# Nanobody changes at a strand and helix of an acetyltransferase

A lone tryptophan sits at the end of a leucine-rich strand in the target, an acetyltransferase from Leptothrix ochracea. That strand, a neighbouring helix and the C-terminal tail formed the site for a nanobody binder.

Target sequence: MPGCYAEMNGGLLLLAQWRGAIAGCGAFRQQVDVDYPNACEMKRLYVRPAFRRLGLGRILVQALMNQAYQAGYSTMLLDTLDDMETARELYASLGFIEVPPYHYSPVPGAHYLMVDLQGPLSAY

Starting nanobody: QVQLQESGGGLVQAGGSLRLSCAASGSIKDIIGNGWYRQAPGKEREQVAGIFDGDFTLYADSVKGRFTISRDNDTVYLQMNSLKPEDTAVYYCAAGKGLGGINIRDYQYWGQGTQVTVSS

Backbone model:
């Protein structure tokens, strides 16, 4: 599965299954040299096409956010070339906001997102 | 409101197996997310496995193929096979409420932990 086998320094790689079948993965790693304190960056989020309508993307992102919070990070960053508003709506629903690029040489068309892991969360 | 109690830890040889149990009591009807975490001395607590609504499971890459999380009513299990010395840690079960896993990153309920020690 593309992206699921990348080694992640200073972070975590999670593998997702749906009823025992491998369905996707996601990871984060420490991010330095950015204007955000104690930051990590979410990477390698991927849900296999056969499993994309089951809500697994949200669960994966929430698990990565939780693990980053438990590891002591204050900020989670991500960038995406996603042309689909559905993916951006997912991130917004989890508290990510769009921010200026935090990479020195940004990729044209990319969206850069940030969430405060220590901030208020939606009520249950 | 919810109390979690782990059991099944202990000392085991490398290559061996253990089954951890996490019994939940109290107001458990709204719990939809359960997880196992571990913490080795001097290291950060890390997620080992999670199970959500009985169908969706997550595993850390370091335990894939060796560990299996499951839930039966008010008890969550972690079957640990092919254990390695690197798996030595205190294992914590966790549980969370919330529709769609909104506060899954802040599991509201945690057990006190059970020690797993894997000897070489």
């Amino acid at each position: 599965m593309p992206g699921c086998y990348a080694e992640m320094n200073g972070g975590l790689l999670l593998l997702a299954q749906w009823r025992g079948a491998i369905a996707g993965c996601g990871a984060f790693r420490q991010q330095v040299d950015v204007d955000y304190p104690n930051a990590c960056e979410m990477k390698r989020l991927y849900v296999r096409p056969a499993f994309r309508r089951l809500g697994l993307g949200r669960i994966l992102v929430q698990a990565l956010m939780n693990q980053a919070y438990q590891a002591g990070y204050s900020t989670m960053l991500l960038d995406t070339l996603d042309d689909m508003e559905t993916a951006r709506e997912l991130y917004a629903s989890l508290g990510f906001i769009e921010v200026p690029p935090y990479h020195y040489s940004p990729v044209p068309g990319a969206h850069y997102l940030m969430v405060d892991l220590q901030g208020p969360l939606s009520a249950y | 409101q919810v109390q979690l109690q782990e059991s099944g830890g202990g000392l085991v040889q490398a290559g061996g197996s253990l089954r951890l149990s996490c019994a939940a009591s109290g107001s458990i009807k709204d719990i939809i997310g359960n997880g196992w975490y571990r913490q080795a001395p001097g290291k950060e607590r890390e997620q080992v496995a999670g199970i959500f609504d009985g169908d969706f499971t997550l595993y850390a890459d370091s335990v894939k193929g060796r560990f299996t999380i499951s839930r039966d009513n008010d008890t969550v299990y972690l079957q640990m096979n092919s254990l390695k010395p690197e798996d030595t840690a205190v294992y914590y079960c966790a549980a969370g409420k919330g529709l769609g896993g909104i506060n899954i990153r802040d599991y509201q309920y945690w057990g006190q932990g059970t020690q797993v020690t894997v000897s070489s």

All structures and binding outcomes here were computed, not measured. Numbering runs sequentially along each chain, without an antibody scheme.

Initially, the binder's CDR2 paired backbone to backbone with the strand and laid F56 against the tryptophan, target W18. Its framework met the helix, and CDR3 reached the tail. Each design modified the best so far, called the template.

## 1. Y59M/G100A/I104F

Binder Y59 paired with the backbone of target L15 and touched Q17. In CDR3, G100 had no steady partner and I104 rested on target Q62. The predicted verdict was an improved binder, which became the template.

M59 kept the pairing and A100 stayed free, while F104 reached target M65, Y69 and L117 and hydrogen-bonded through its backbone to N66. The ring plausibly suited this hydrophobic patch, though its contribution was not isolated.

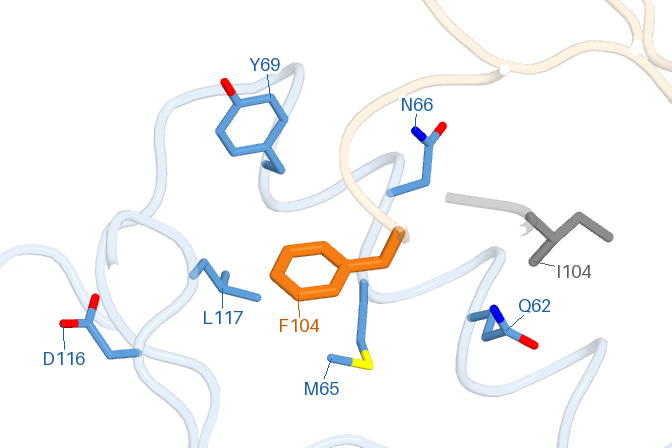
I104F with the old binder laid onto the new pose, the old side chain gray, the new orange, and target residues including M65, Y69 and L117 blue. Here and below, any dashes link polar atoms that lie close in one sampled model; only those that persist from model to model count as bonds in the text.

## 2. D55G/I102N

In CDR2, D55 made a salt bridge and backbone hydrogen bond with target R19; binder I102 grazed target Q62. Modelled engagement improved, and both changes were kept.

G55 only brushed the strand's end, and N102 lightly met target R58, Q62, S93, L94 and S122. The backbone of binder L99 gained a hydrogen bond to target Q62. CDR3 may have settled better, but the contacts do not clearly explain the gain.

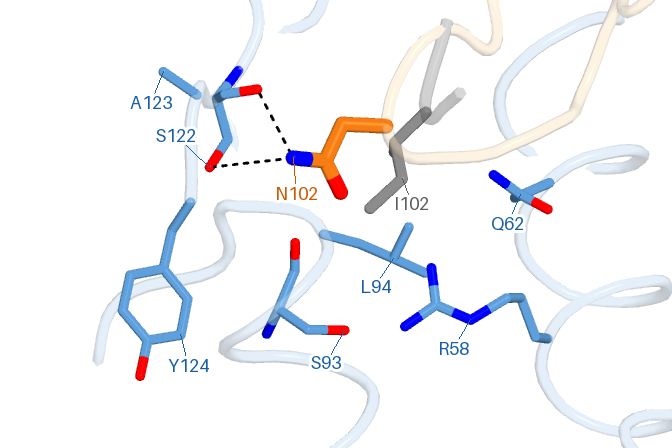
I102N among target R58, Q62, S93, L94 and S122.

## 3. L99Q

Binder L99 lay against target Q62, A63 and N66. The glutamine form was predicted to perform on a par with the template, which stayed. Q99 merely skimmed target Q62, suggesting that the leucine's helix contacts were dispensable.

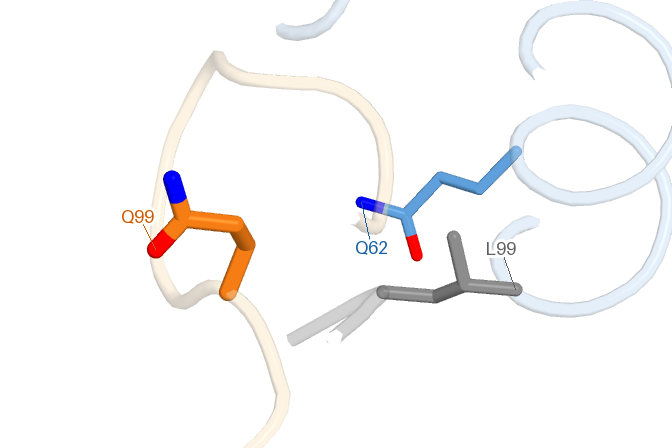
L99Q beside target Q62, with the old binder laid onto the new pose.

## 4. M59Y/R105L

Binder M59 paired with target L15. In CDR3, R105 touched target Y69, Q118 and L121 and hydrogen-bonded to N66 and the backbones of L117 and G119. The changes produced weaker predicted binding and were dropped.

The pose shifted: Y59 regained target Q17, L105 moved to Q62, and binder F104 lost target Y69. Leucine's side chain cannot donate hydrogen bonds, which may have loosened the hold on the tail.

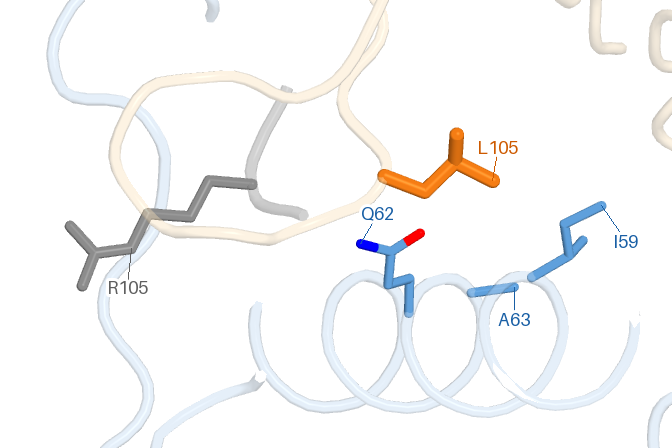
R105L near target I59, Q62 and A63, with the old binder laid onto the new pose.

## 5. G101Y/R105N

The backbone of binder G101 hydrogen-bonded to target R58 and Q62, while R105 bridged helix and tail. The variant was predicted to bind less favorably than the template and was discarded.

Y101 leaned on target R58 without either bond, and N105 scarcely reached N66. Asparagine was probably too short to bridge, though either change could have been costly.

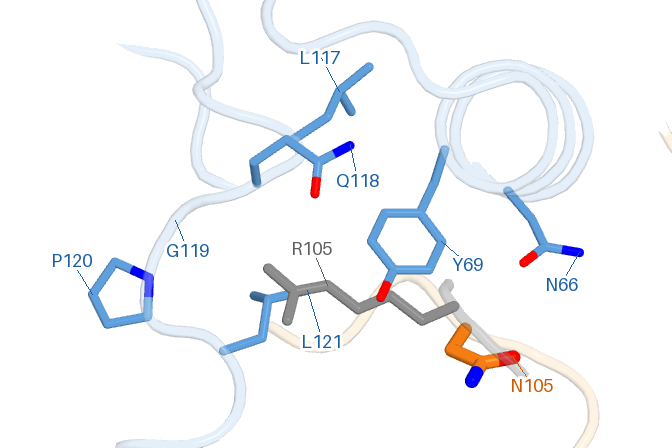
R105N with target N66, Y69 and L117 through L121.

## 6. F52R/L99V

In CDR2, F52 covered target I59; binder L99 lay farther along the same helix. The computed verdict was a severely impaired binder, leaving the template unchanged. No reliable pose emerged, so a penalty for placing charge against isoleucine is only an inference.

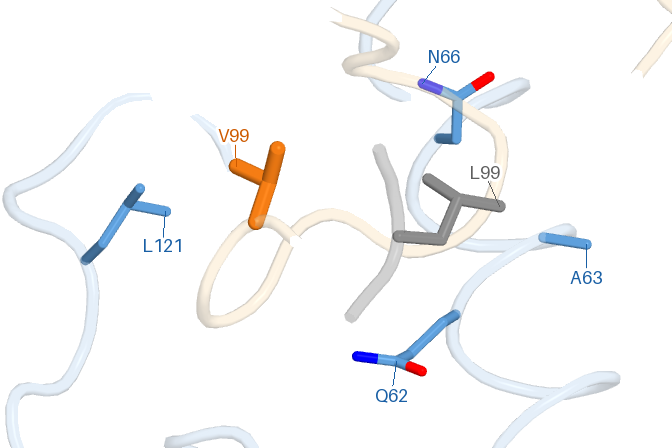
L99V laid onto the earlier pose, near target Q62, A63 and N66.

## 7. F52L/G55E/L58M

Binder F52 touched target I59, G55 skirted target Q17 to R19, and L58 nestled against target A16, I59 and L60. Predicted engagement fell sharply, and the template stood. The complex could not be placed confidently; perhaps reshaping two hydrophobic neighbours spoiled the fit between strand and helix.

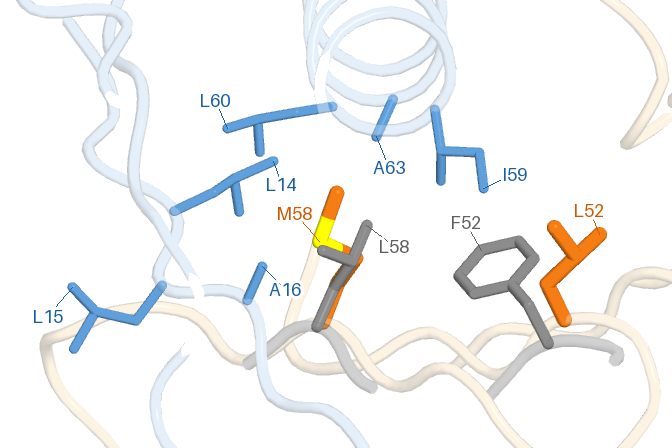
L58M and F52L near target A16, I59, L60 and A63.

## 8. F52V/L58A

Binder F52 and L58 shared target I59. This form was predicted to perform far worse than the template and was set aside. It had no dependable pose, possibly because the smaller side chains left hydrophobic space unfilled.

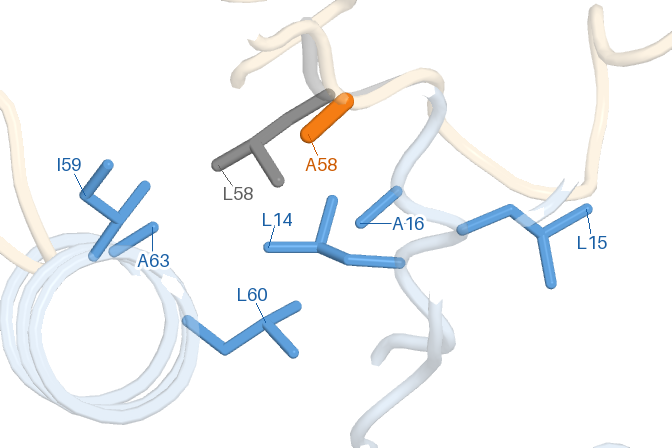
L58A laid onto the earlier pose, facing target A16, I59 and L60.

## 9. T57H/R105W

Binder T57 paired with the backbone of target Q17, and R105 held the target's tail. The result was weaker modelled binding, so neither change was kept.

H57 preserved the pairing. W105 touched target Q62, M65, N66 and L121 without arginine's hydrogen bonds, and binder F104 lost target M65. The bulky indole may have disturbed its neighbour.

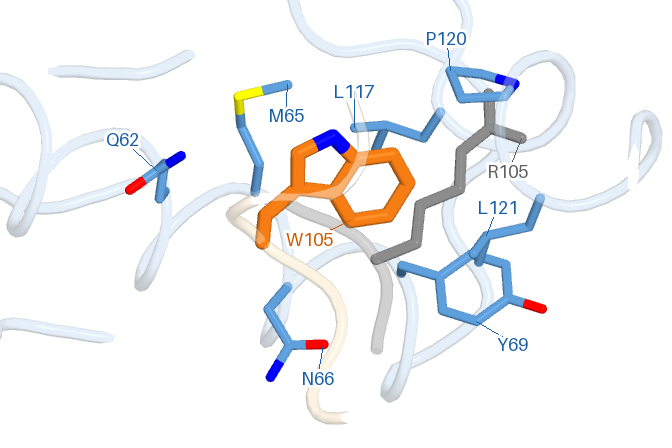
R105W near target Q62, M65, N66 and L121, with the old binder laid onto the new pose.

## 10. M59Y/G101S

Both binder residues used their backbones, M59 to hold target L15 and G101 to hold target R58 and Q62. The variant was computed to bind about as favorably as the template, which was retained.

Y59 added contact with target Q17, while S101 kept only the Q62 bond. Unless these effects cancelled, tyrosine was harmless, pointing to R105L as the liability in design 4.

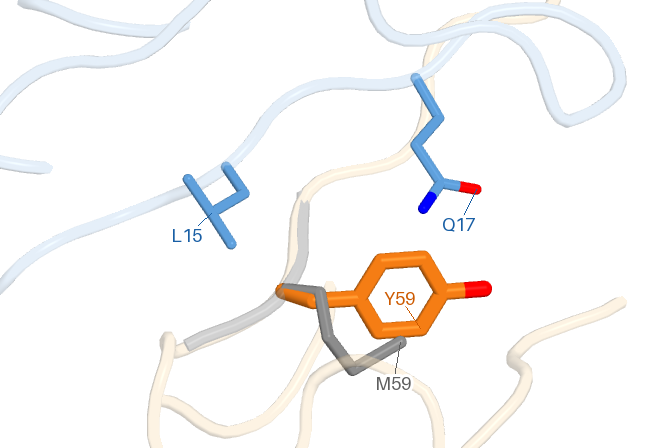
M59Y beside target L15 and Q17.

## 11. L58W

Binder L58 sat between target A16 on the strand and I59 and L60 on the helix. The prediction was a greatly impaired binder, and leucine stayed. No credible pose remained after this single change, suggesting that the space could not accommodate an indole.

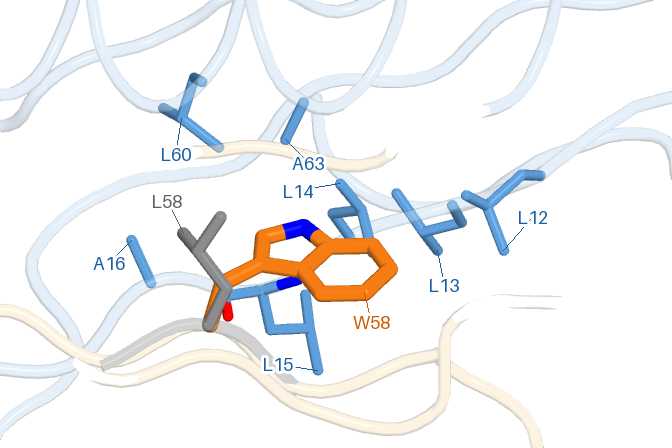
L58W laid onto the earlier pose, near target L14, A16, L60 and A63.

## 12. F52Y/D106V

Binder F52 rested on target I59, and D106 in CDR3 grazed target N66. Computed engagement improved, making this the template.

Y52 kept target I59, and V106 met Q62. Binder N102 gained target L94 and R105 hydrogen-bonded to target Y69, although binder L99 and F104 lost backbone bonds. Tyrosine preserved the ring, and valine may have lain against the helix more easily than a carboxylate; neither was tested alone.

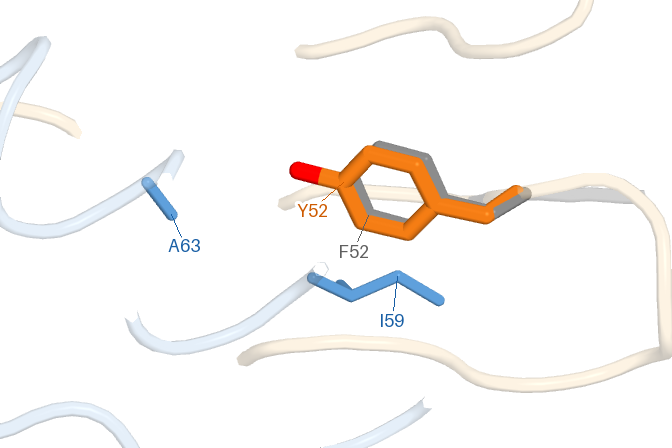
F52Y beside target I59 and A63.

## 13. Y52M/G55Y/M59Y

Binder Y52 touched target I59, G55 lay near target W18, and M59 paired with target L15. This form performed far worse in the predictions and was dropped. Without a trustworthy pose the cause is uncertain, but since Y59 had been tolerated, losing the ring at 52 or crowding 55 seems likelier.

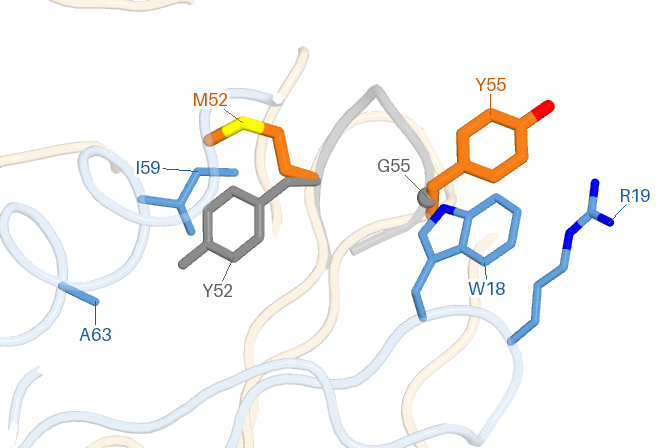
Y52M and G55Y laid onto the earlier pose, near target W18, R19 and I59.

## 14. L58F/N103P/F104N

Binder L58 lay between strand and helix, N103 made a backbone bond to target Q62, and F104 contacted target M65, N66, Y69, L117 and L121. The changes produced much weaker predicted binding and were discarded.

No pose was convincing. Crowding at 58, proline's backbone restriction and loss of the ring at 104 could each have contributed.

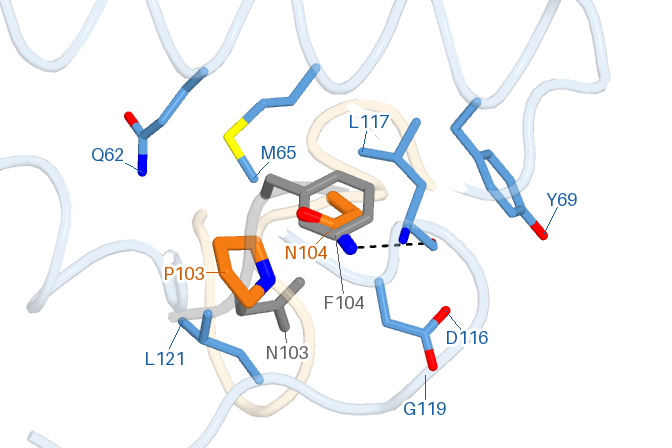
F104N and N103P among target Q62, M65, Y69, L117 and L121.

## 15. R105L

Binder R105 now hydrogen-bonded to target Y69 and lay against it and L121. The variant was predicted to bind less favorably than the template, so arginine stayed.

L105 retained only target L121, and binder N102 lost target L94. Hydrophobic contact alone apparently could not replace arginine's reach and polar tip.

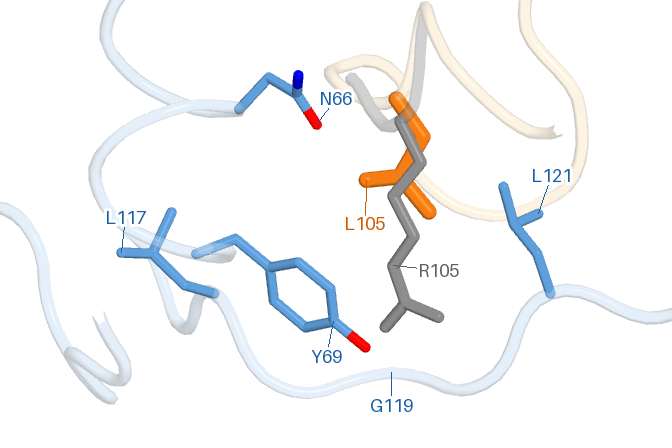
R105L near target N66, Y69 and L121.

## 16. A100G

Binder A100 lightly brushed target S122 to Y124. The computed verdict was an essentially equivalent binder, and the template stood. G100 had no persistent contact, so the methyl group probably contributed little.

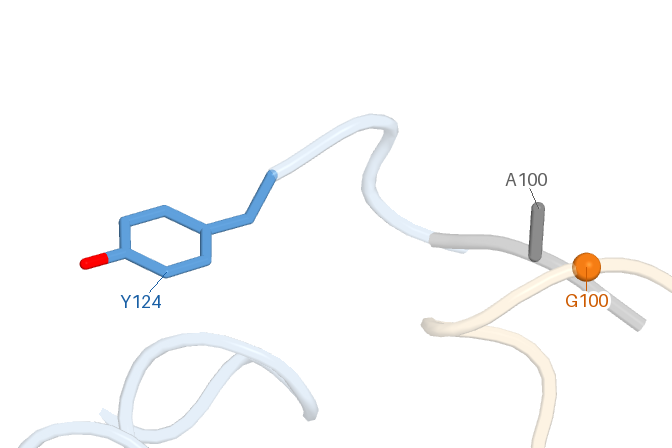
A100G beside target Y124.

## 17. F104L/R105G

Binder F104 occupied the patch between helix and tail, sharing target Y69 and L121 with R105. Predicted engagement was reduced, and neither change was kept.

L104 touched target M65, L117 and Q118, while G105 hardly met N66. Neither reached target Y69 or L121, a plausible reason for the decline.

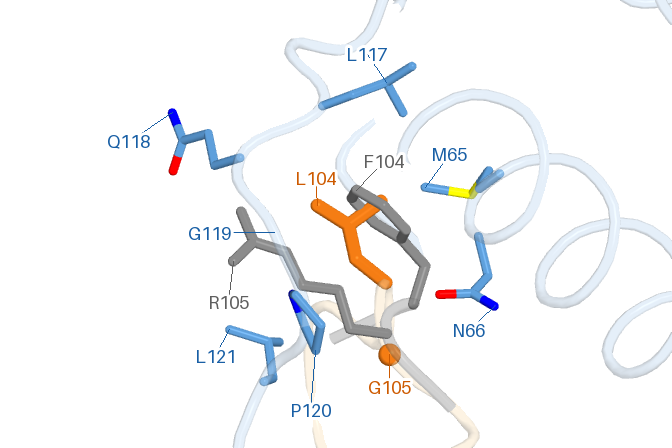
F104L and R105G near target M65, N66, L117 and Q118.

## 18. G33V

Binder G33, in CDR1, had no stable target contact. The valine form was predicted to perform better than the template and replaced it.

V33 had no steady contact either, but binder N102 gained a hydrogen bond to the backbone of target P120, and V106 reached target N66. Valine may have supported CDR3 from within the nanobody, though the contacts do not establish this.

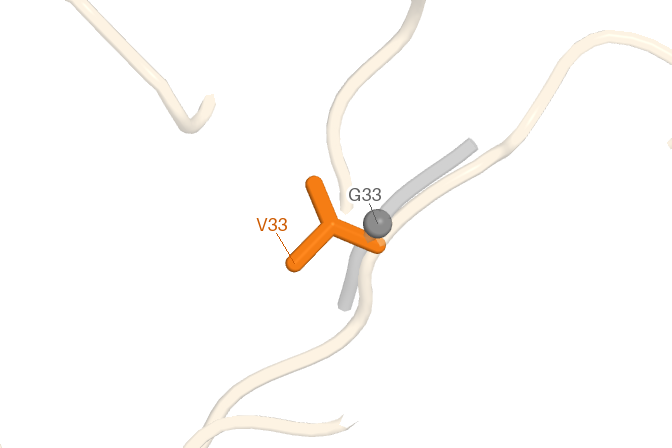
G33V, with no target residue close enough to draw.

## What the predictions favor

Design 18 was the best overall, with far better predicted binding than the start. It carried G33V/F52Y/D55G/Y59M/G100A/I102N/I104F/D106V.

Final nanobody: QVQLQESGGGLVQAGGSLRLSCAASGSIKDIIVNGWYRQAPGKEREQVAGIYDGGFTLMADSVKGRFTISRDNDTVYLQMNSLKPEDTAVYYCAAGKGLAGNNFRVYQYWGQGTQVTVSS

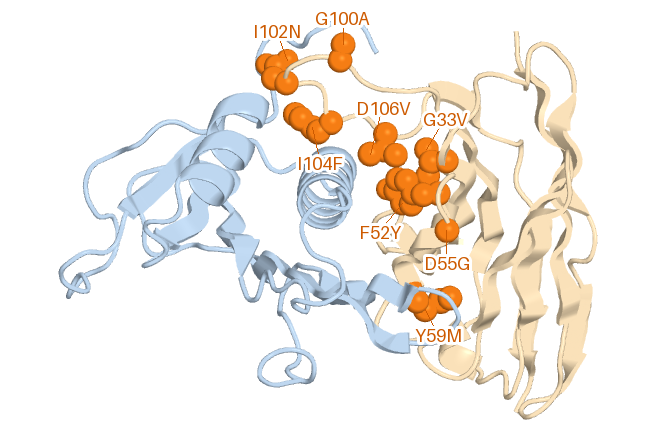
The final complex, with the target pale blue, the binder pale orange and side chains that differ from the start as orange spheres.

The predictions favor a binder that pairs with the target strand through the backbones of 57, 59 and 61, with methionine or tyrosine acceptable at 59. Beside these, they favor leucine at 58 and an aromatic ring at 52 against target I59. Binder F56 on target W18 and the framework bonds to target N66 and Q67 persisted but were never tested.

In CDR3, they favor phenylalanine at 104 between helix and tail, and arginine at 105 reaching target Y69. Valine at 33 appears to help indirectly, whereas binder G55, N102 and V106 succeeded only in combinations.

They argue against replacing binder L58 or R105, or removing the ring at 52 or 104. Every such design fared worse, although only L58W and R105L were tested alone.